Client: The target is an ArsR family transcriptional regulator from the Terrabacteria group, possibly just one domain of it: MHKDEAARGFAILANPNRVKICKMLYNKGDLSYDELHAIFEDEKALKDDLRTLIEGGFVVVIDKYSLRKGYVDSLMNFIKTPCGCTK

The starting binder is this nanobody: QVKLEESGGGLVQAGRSLRLSCAASEHLSSILQMGWFRQAPGKERESVAVIFRLFGSTSYADSVKGRFTISRDNAKKTLYLQMNSLKPEDTAVYYCAAFTYTDGFTLSWGQGTQVTVSS

Predicted structure:
Amino acid sequence: MHKDEAARGFAILANPNRVKICKMLYNKGDLSYDELHAIFEDEKALKDDLRTLIEGGFVVVIDKYSLRKGYVDSLMNFIKTPCGCTK
Amino acid sequence: QVKLEESGGGLVQAGRSLRLSCAASEHLSSILQMGWFRQAPGKERESVAVIFRLFGSTSYADSVKGRFTISRDNAKKTLYLQMNSLKPEDTAVYYCAAFTYTDGFTLSWGQGTQVTVSS
């Protein structure tokens, strides 16, 4: 992963609601739109944050909303790697 | 809203290759997420490969990693799936799907194209 890709990924997470959405999907598994709306009452903000997460590749949509856990792991592993070496 | 038309399916022998195409009615840069899904008889529809609007990020099912490649041509408004080293287990109807945000979130599907892999 290149540093520019990592920076863009972290910028997408630089929002409390987007972090909370990712946290819910990571810990609770796939959620429907209605399940997310039950947690996030401001529907306009929810839709805007989901749009950003989906177009940025954090969330995949089939029937439900799913976190791309492998992408999240890649961002964290970039920070953990001392020399920028990948594995 | 987005109209999708798949092509390139057919009957092929195991080990051979196919390329699927999906023509879209809108510029691909306006689609949040676009991808290929498949459904084999008696099974649920599964994600095969997805490409995201930002950064060209891609995601693949484990069963197709290293064999299938998703790509797009924005000028032609076309999404591709290059399927190499085909196996009988890849036999399914393949659907192109596009996830958009206009009046709300909309998931649009093509009509599907049959891929049959014979041993």

Where do they meet?

Consultant: The binder's CDR loops cover the target's helical stretch from K47 to G56 and the adjoining V60, V61, I62, Y65 and R68, also reaching R8 and I12. Numbering is sequential along each chain, without an antibody scheme. All structures and binding effects here are computed predictions, not laboratory measurements.

Client: Take F52→L, R53→Y and T58→S together, in CDR2. F52 rests on the target's G57, V60 and R68, R53 forms a salt bridge with its E55, and T58's backbone hydrogen-bonds to its R68. What happens?

Consultant: Computed binding stays about level, so the starting sequence remains the best design so far. L52 keeps the same partners, while Y53 and S58 make no steady contact. Binder F55 gains packing on target G56 and G57, perhaps compensating.

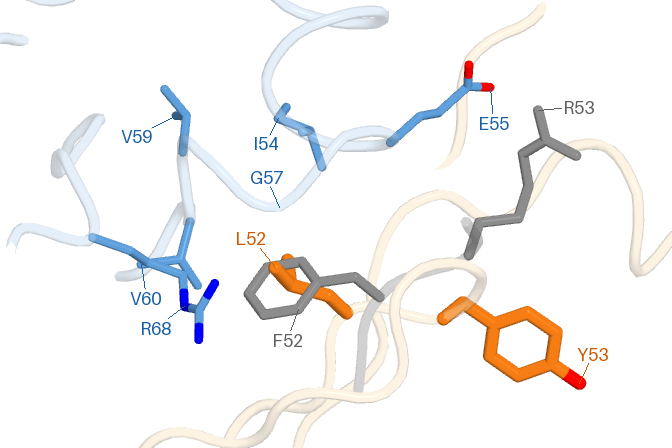
F52→L and R53→Y near target E55, V60 and R68, with old side chains gray, new ones orange and target residues blue. The close-ups each come from a single predicted structure, whose polar contacts are dashed; a bond that most other predictions lack is treated as absent in the text.

Client: And L54→Q? This CDR2 leucine lies against target E55 and G56, with a backbone-to-backbone hydrogen bond to E55.

Consultant: The modelled interaction gets much weaker, with no reliable placement of the binder. Glutamine could make the same backbone bond, so leucine's nonpolar shape probably matters.

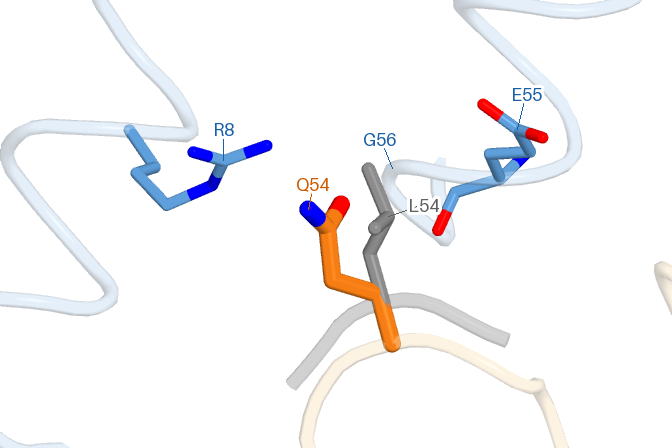
L54→Q beside target R8, E55 and G56.

Client: What about F55→T, where the CDR2 ring touches target R8 and I12?

Consultant: It is predicted to weaken binding sharply, leaving the pose uncertain. Threonine is probably too small and polar to cover that patch.

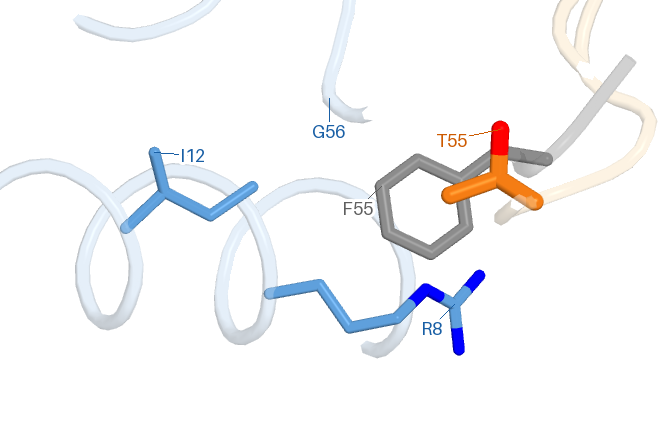
F55→T beside target R8, I12 and G56.

Client: How does R53→S fare, at the salt bridge to target E55?

Consultant: Computed binding goes far down, and no dependable complex emerges. Serine lacks arginine's charge and reach, though the mutant containing Y53 managed without the charge.

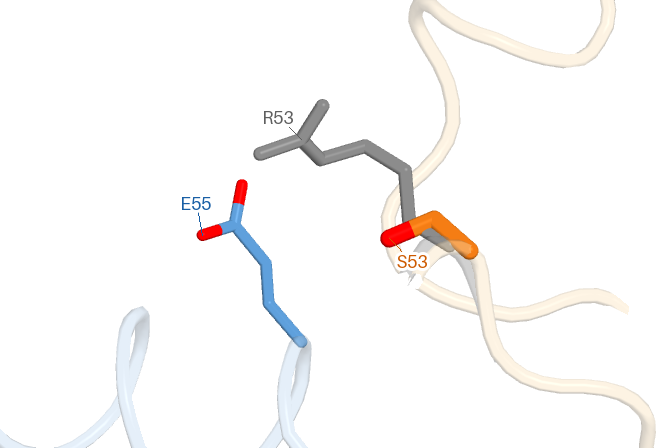
R53→S beside target E55.

Client: And R53→N, at that same contact?

Consultant: It is computed to be strongly unfavorable, again without a trustworthy pose. A short amide seems unable to replace arginine's packing and charge pairing.

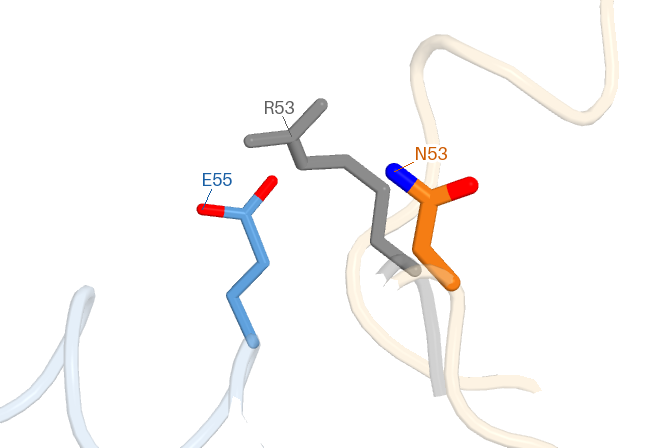
R53→N beside target E55.

Client: Consider F52→E, F55→N and S59→R. The two rings cover the target's V60 and I12 patches, and S59 touches its R68.

Consultant: The modelled interaction gets far weaker, and the binder's position is unresolved. Losing both rings or placing a positive charge near target R68 could each hurt, but their effects cannot be separated.

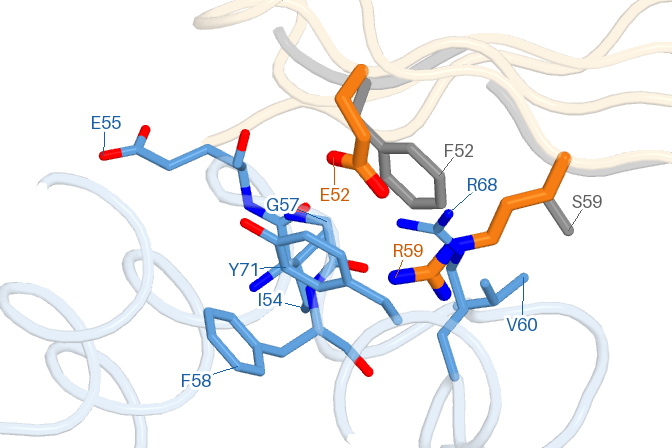
F52→E and S59→R near target V60 and R68, with the mutant laid onto the earlier design's pose.

Client: What about L107→P in CDR3, where leucine only grazes target I62?

Consultant: Computed binding goes up, making this the best design so far. P107 sits against target V61. Binder Q33 gains contact with target I54, S59 a hydrogen bond to R68, and F105 contact with Y65, although Y101 leaves K47. Proline may stiffen the loop in a useful shape.

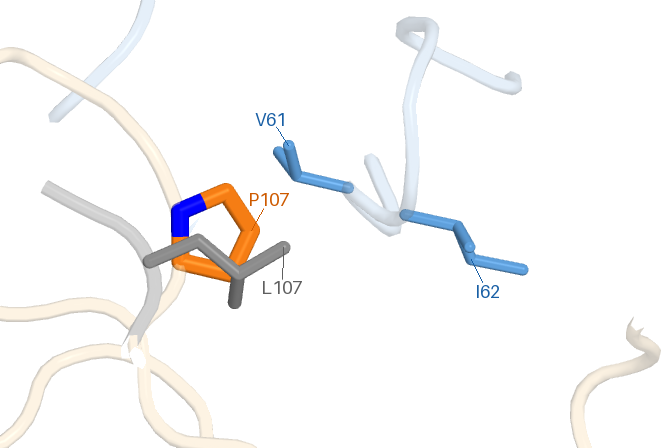
L107→P beside target V61 and I62.

Client: With P107 in place, how does F105→Y do? That CDR3 ring nestles among target Y33, K47, L50, R51 and Y65.

Consultant: The mutation is computed to be very unfavorable. Y105 keeps Y33 and K47 and has a backbone hydrogen bond to Y65, but no longer packs against L50, R51 or Y65. Binder F99 also loses target V61. The added hydroxyl may fit poorly near L50, displacing the ring.

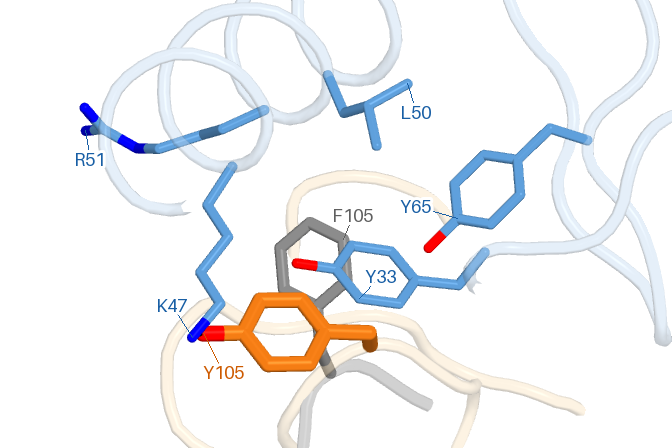
F105→Y among target Y33, K47, L50, R51 and Y65.

Client: And S57→N? This CDR2 serine just brushes target E5, G57, R68 and Y71.

Consultant: It is predicted to strengthen binding and joins P107 in the best design so far. N57 hydrogen-bonds to the backbone of target G56, which the longer side chain presumably reaches more easily. Binder Q33 and R53 also gain hydrogen bonds to the backbones of target V59 and E55, respectively.

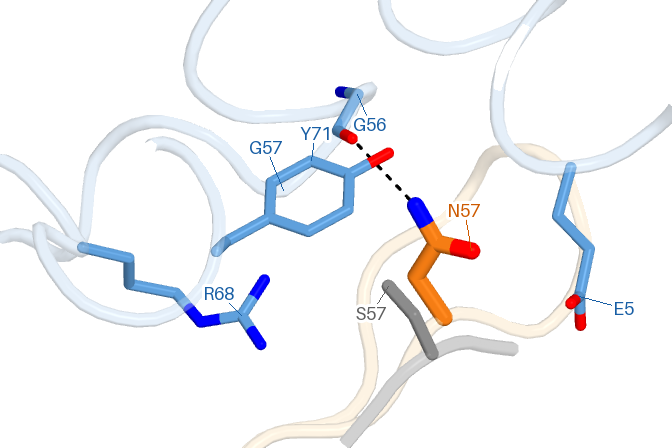
S57→N near target G56, G57 and R68.

Client: Take F52→Y with Y101→G and D103→Y in CDR3. F52 contacts target G57, V60 and R68, Y101 leans on its R51, and D103 skims its K47 and R51.

Consultant: Computed binding hardly moves, and the mutations are not kept. Y52 trades V60 packing for a hydrogen bond to R68, G101's backbone bonds to R51, and Y103 has no lasting contact. Binder Q33, N57 and S59 lose hydrogen bonds, so gains and losses may cancel.

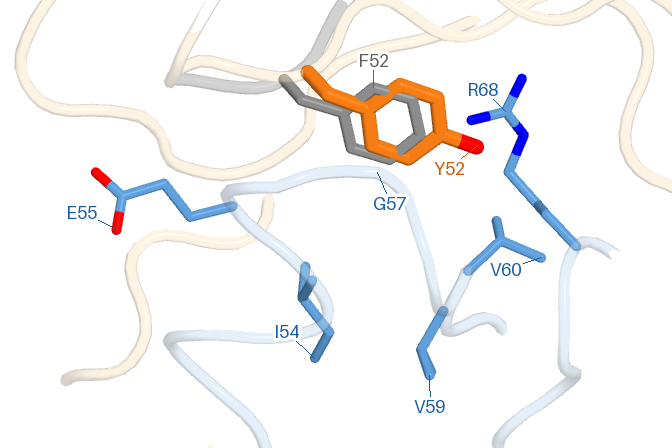
F52→Y near target G57, V60 and R68.

Client: What about Y101→L alone, where the ring leans on target R51?

Consultant: The modelled interaction gets weaker. Leucine still touches R51, so the contacts do not explain the drop.

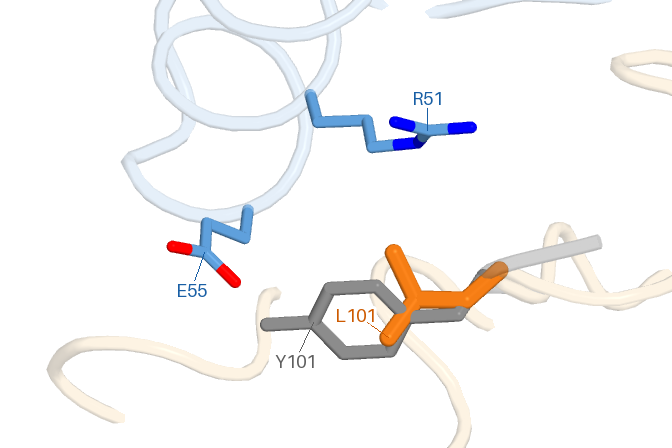
Y101→L beside target R51 and E55.

Client: And F105→P? Besides its ring contacts, F105 here has a backbone hydrogen bond to target Y65.

Consultant: Computed binding goes down steeply. P105 retains only that bond and Y33 packing, while binder R53 comes close to the like-charged target R51. Proline's rigid backbone may be awkward here.

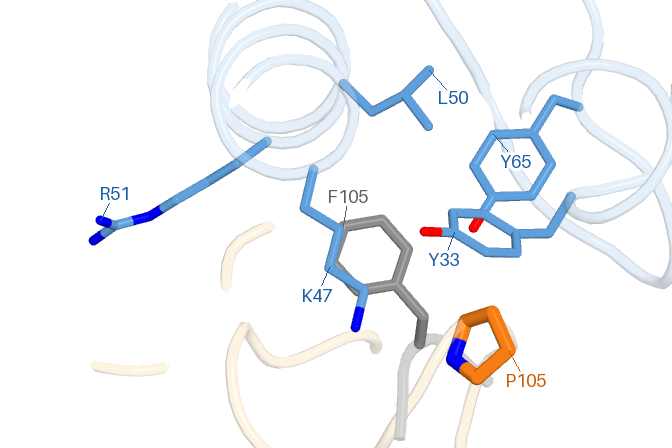
F105→P among target Y33, L50 and Y65.

Client: How about R53→Q? The arginine now holds target E55 by packing, a salt bridge and a backbone bond.

Consultant: It is predicted to weaken binding greatly, and no clear binding mode appears. A longer neutral amide apparently cannot substitute either.

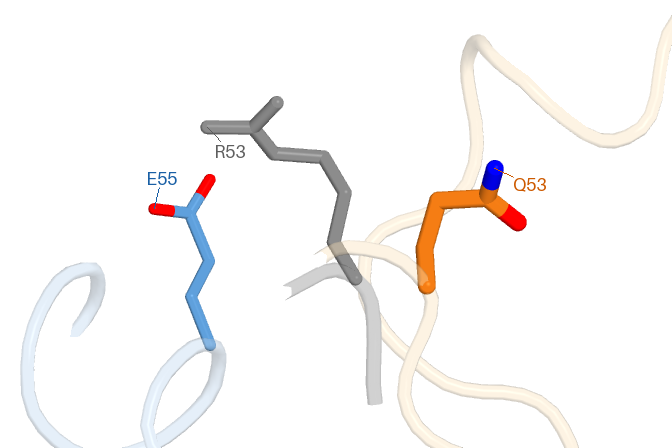
R53→Q beside target E55.

Client: And F105→T, replacing the ring among target Y33, K47, L50, R51 and Y65?

Consultant: The modelled interaction is essentially unchanged, and the best design so far stands. T105 keeps Y33 packing and the Y65 backbone bond, while binder P107 gains target I62. Proline kept the same contacts at 105, so losing the ring probably does not explain that mutant's drop.

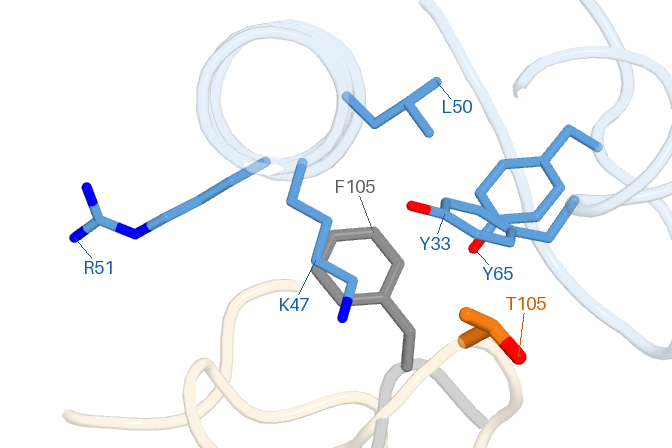
F105→T among target Y33, L50 and Y65.

Client: Consider F52→L, R53→I and L54→H, the stretch covering target E55, G56, G57, V60 and R68.

Consultant: The combination is computed to be highly unfavorable, with no credible pose. L52 was tolerated in an earlier combination, which casts suspicion on the other two without isolating either.

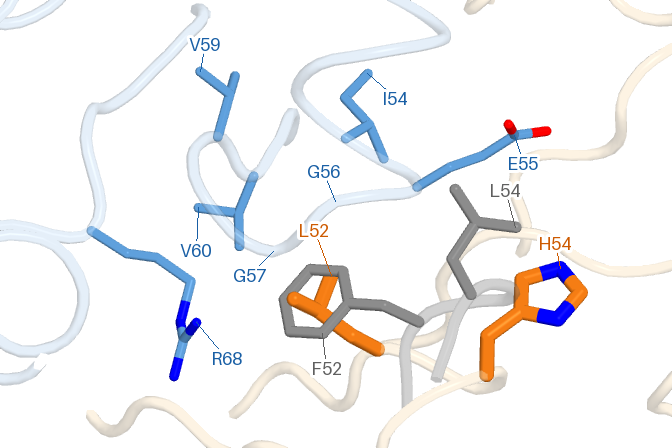
F52→L and L54→H near target E55, G56 and V60.

Client: What about L54→F, at the leucine against target E55 and G56?

Consultant: Computed binding goes down a long way. F54 touches R8 and E55 but loses G56 and its backbone bond. Binder R53 and N57 also lose their bonds to the target's backbone, with N57 turning to target E5. The bulky ring probably pushes the loop out of position.

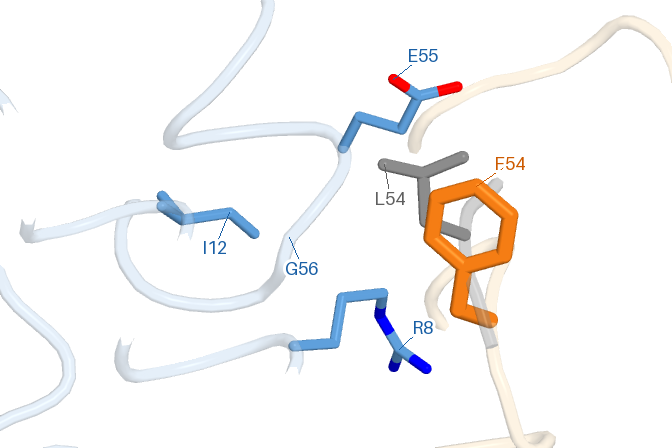
L54→F near target R8, E55 and G56.

Client: And L54→K, at that same spot?

Consultant: The modelled interaction gets drastically weaker, with no settled pose. Despite the acidic target E55 nearby, this position seems to need leucine's compact, nonpolar shape.

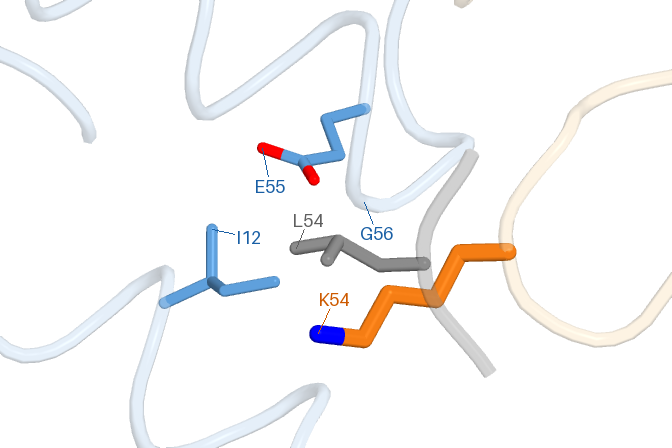
L54→K near target I12, E55 and G56.

Client: Take I31→R, Y101→L and F105→V. I31 in CDR1 has no steady contact, Y101 touches target R51, and F105 lies among its Y33, K47, L50, R51 and Y65.

Consultant: Together they are predicted to strengthen binding, and all are kept. R31 makes no steady contact either. V105 keeps Y33 packing and the Y65 backbone bond, while L101 now packs against K47, L50 and R51 and bonds to R51 through its backbone. Since L101 alone was unfavorable, valine may free the space it needs, though no mutation can be credited individually.

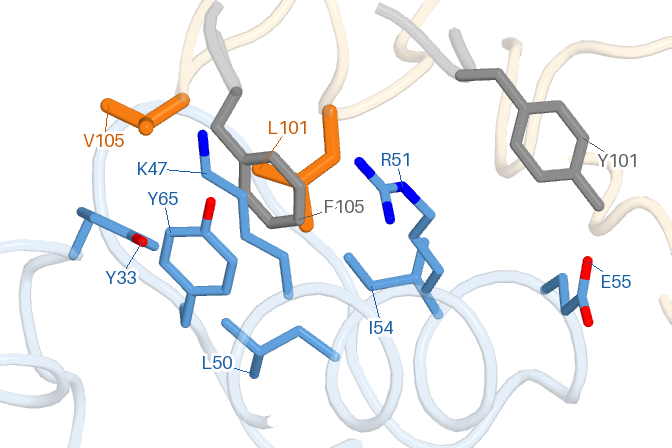
F105→V and Y101→L among target Y33, K47, L50, R51 and Y65.

Client: Which design is best overall?

Consultant: The one carrying I31→R, S57→N, Y101→L, F105→V and L107→P. Its interface is confidently modelled, and its computed binding is far above that of the start: QVKLEESGGGLVQAGRSLRLSCAASEHLSSRLQMGWFRQAPGKERESVAVIFRLFGNTSYADSVKGRFTISRDNAKKTLYLQMNSLKPEDTAVYYCAAFTLTDGVTPSWGQGTQVTVSS

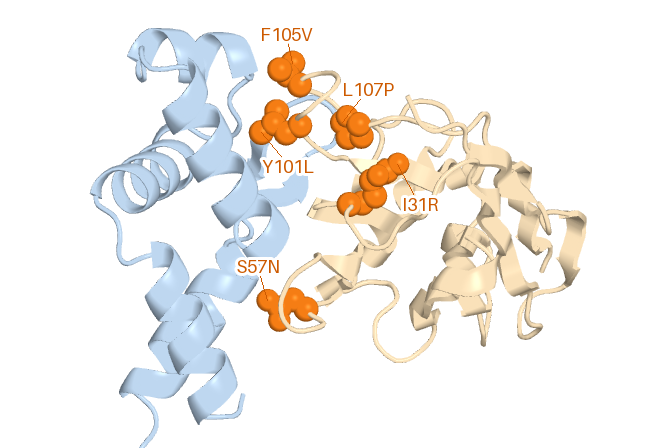
The final complex, with the target pale blue, the binder pale orange and side chains that differ from the start as orange spheres.

Client: So what does this target want from a binder?

Consultant: The predictions favor a CDR2 fitted closely around target E55 and G56: arginine at 53 for the salt bridge, leucine at 54, and asparagine at 57 to reach the backbone. They favor phenylalanine at 55 against target R8 and I12, while 52, over target V60, accepts leucine or tyrosine in some combinations.

In CDR3, they favor proline at 107 against target V61, and leucine at 101 against target L50 when accompanied by V105 and R31. Binder L32, Q33 and F99, never varied, cover target I54 and V61.

They disfavor serine, asparagine or glutamine at binder position 53, glutamine, lysine or phenylalanine at 54, threonine at 55, tyrosine or proline at 105, and leucine at 101 on its own.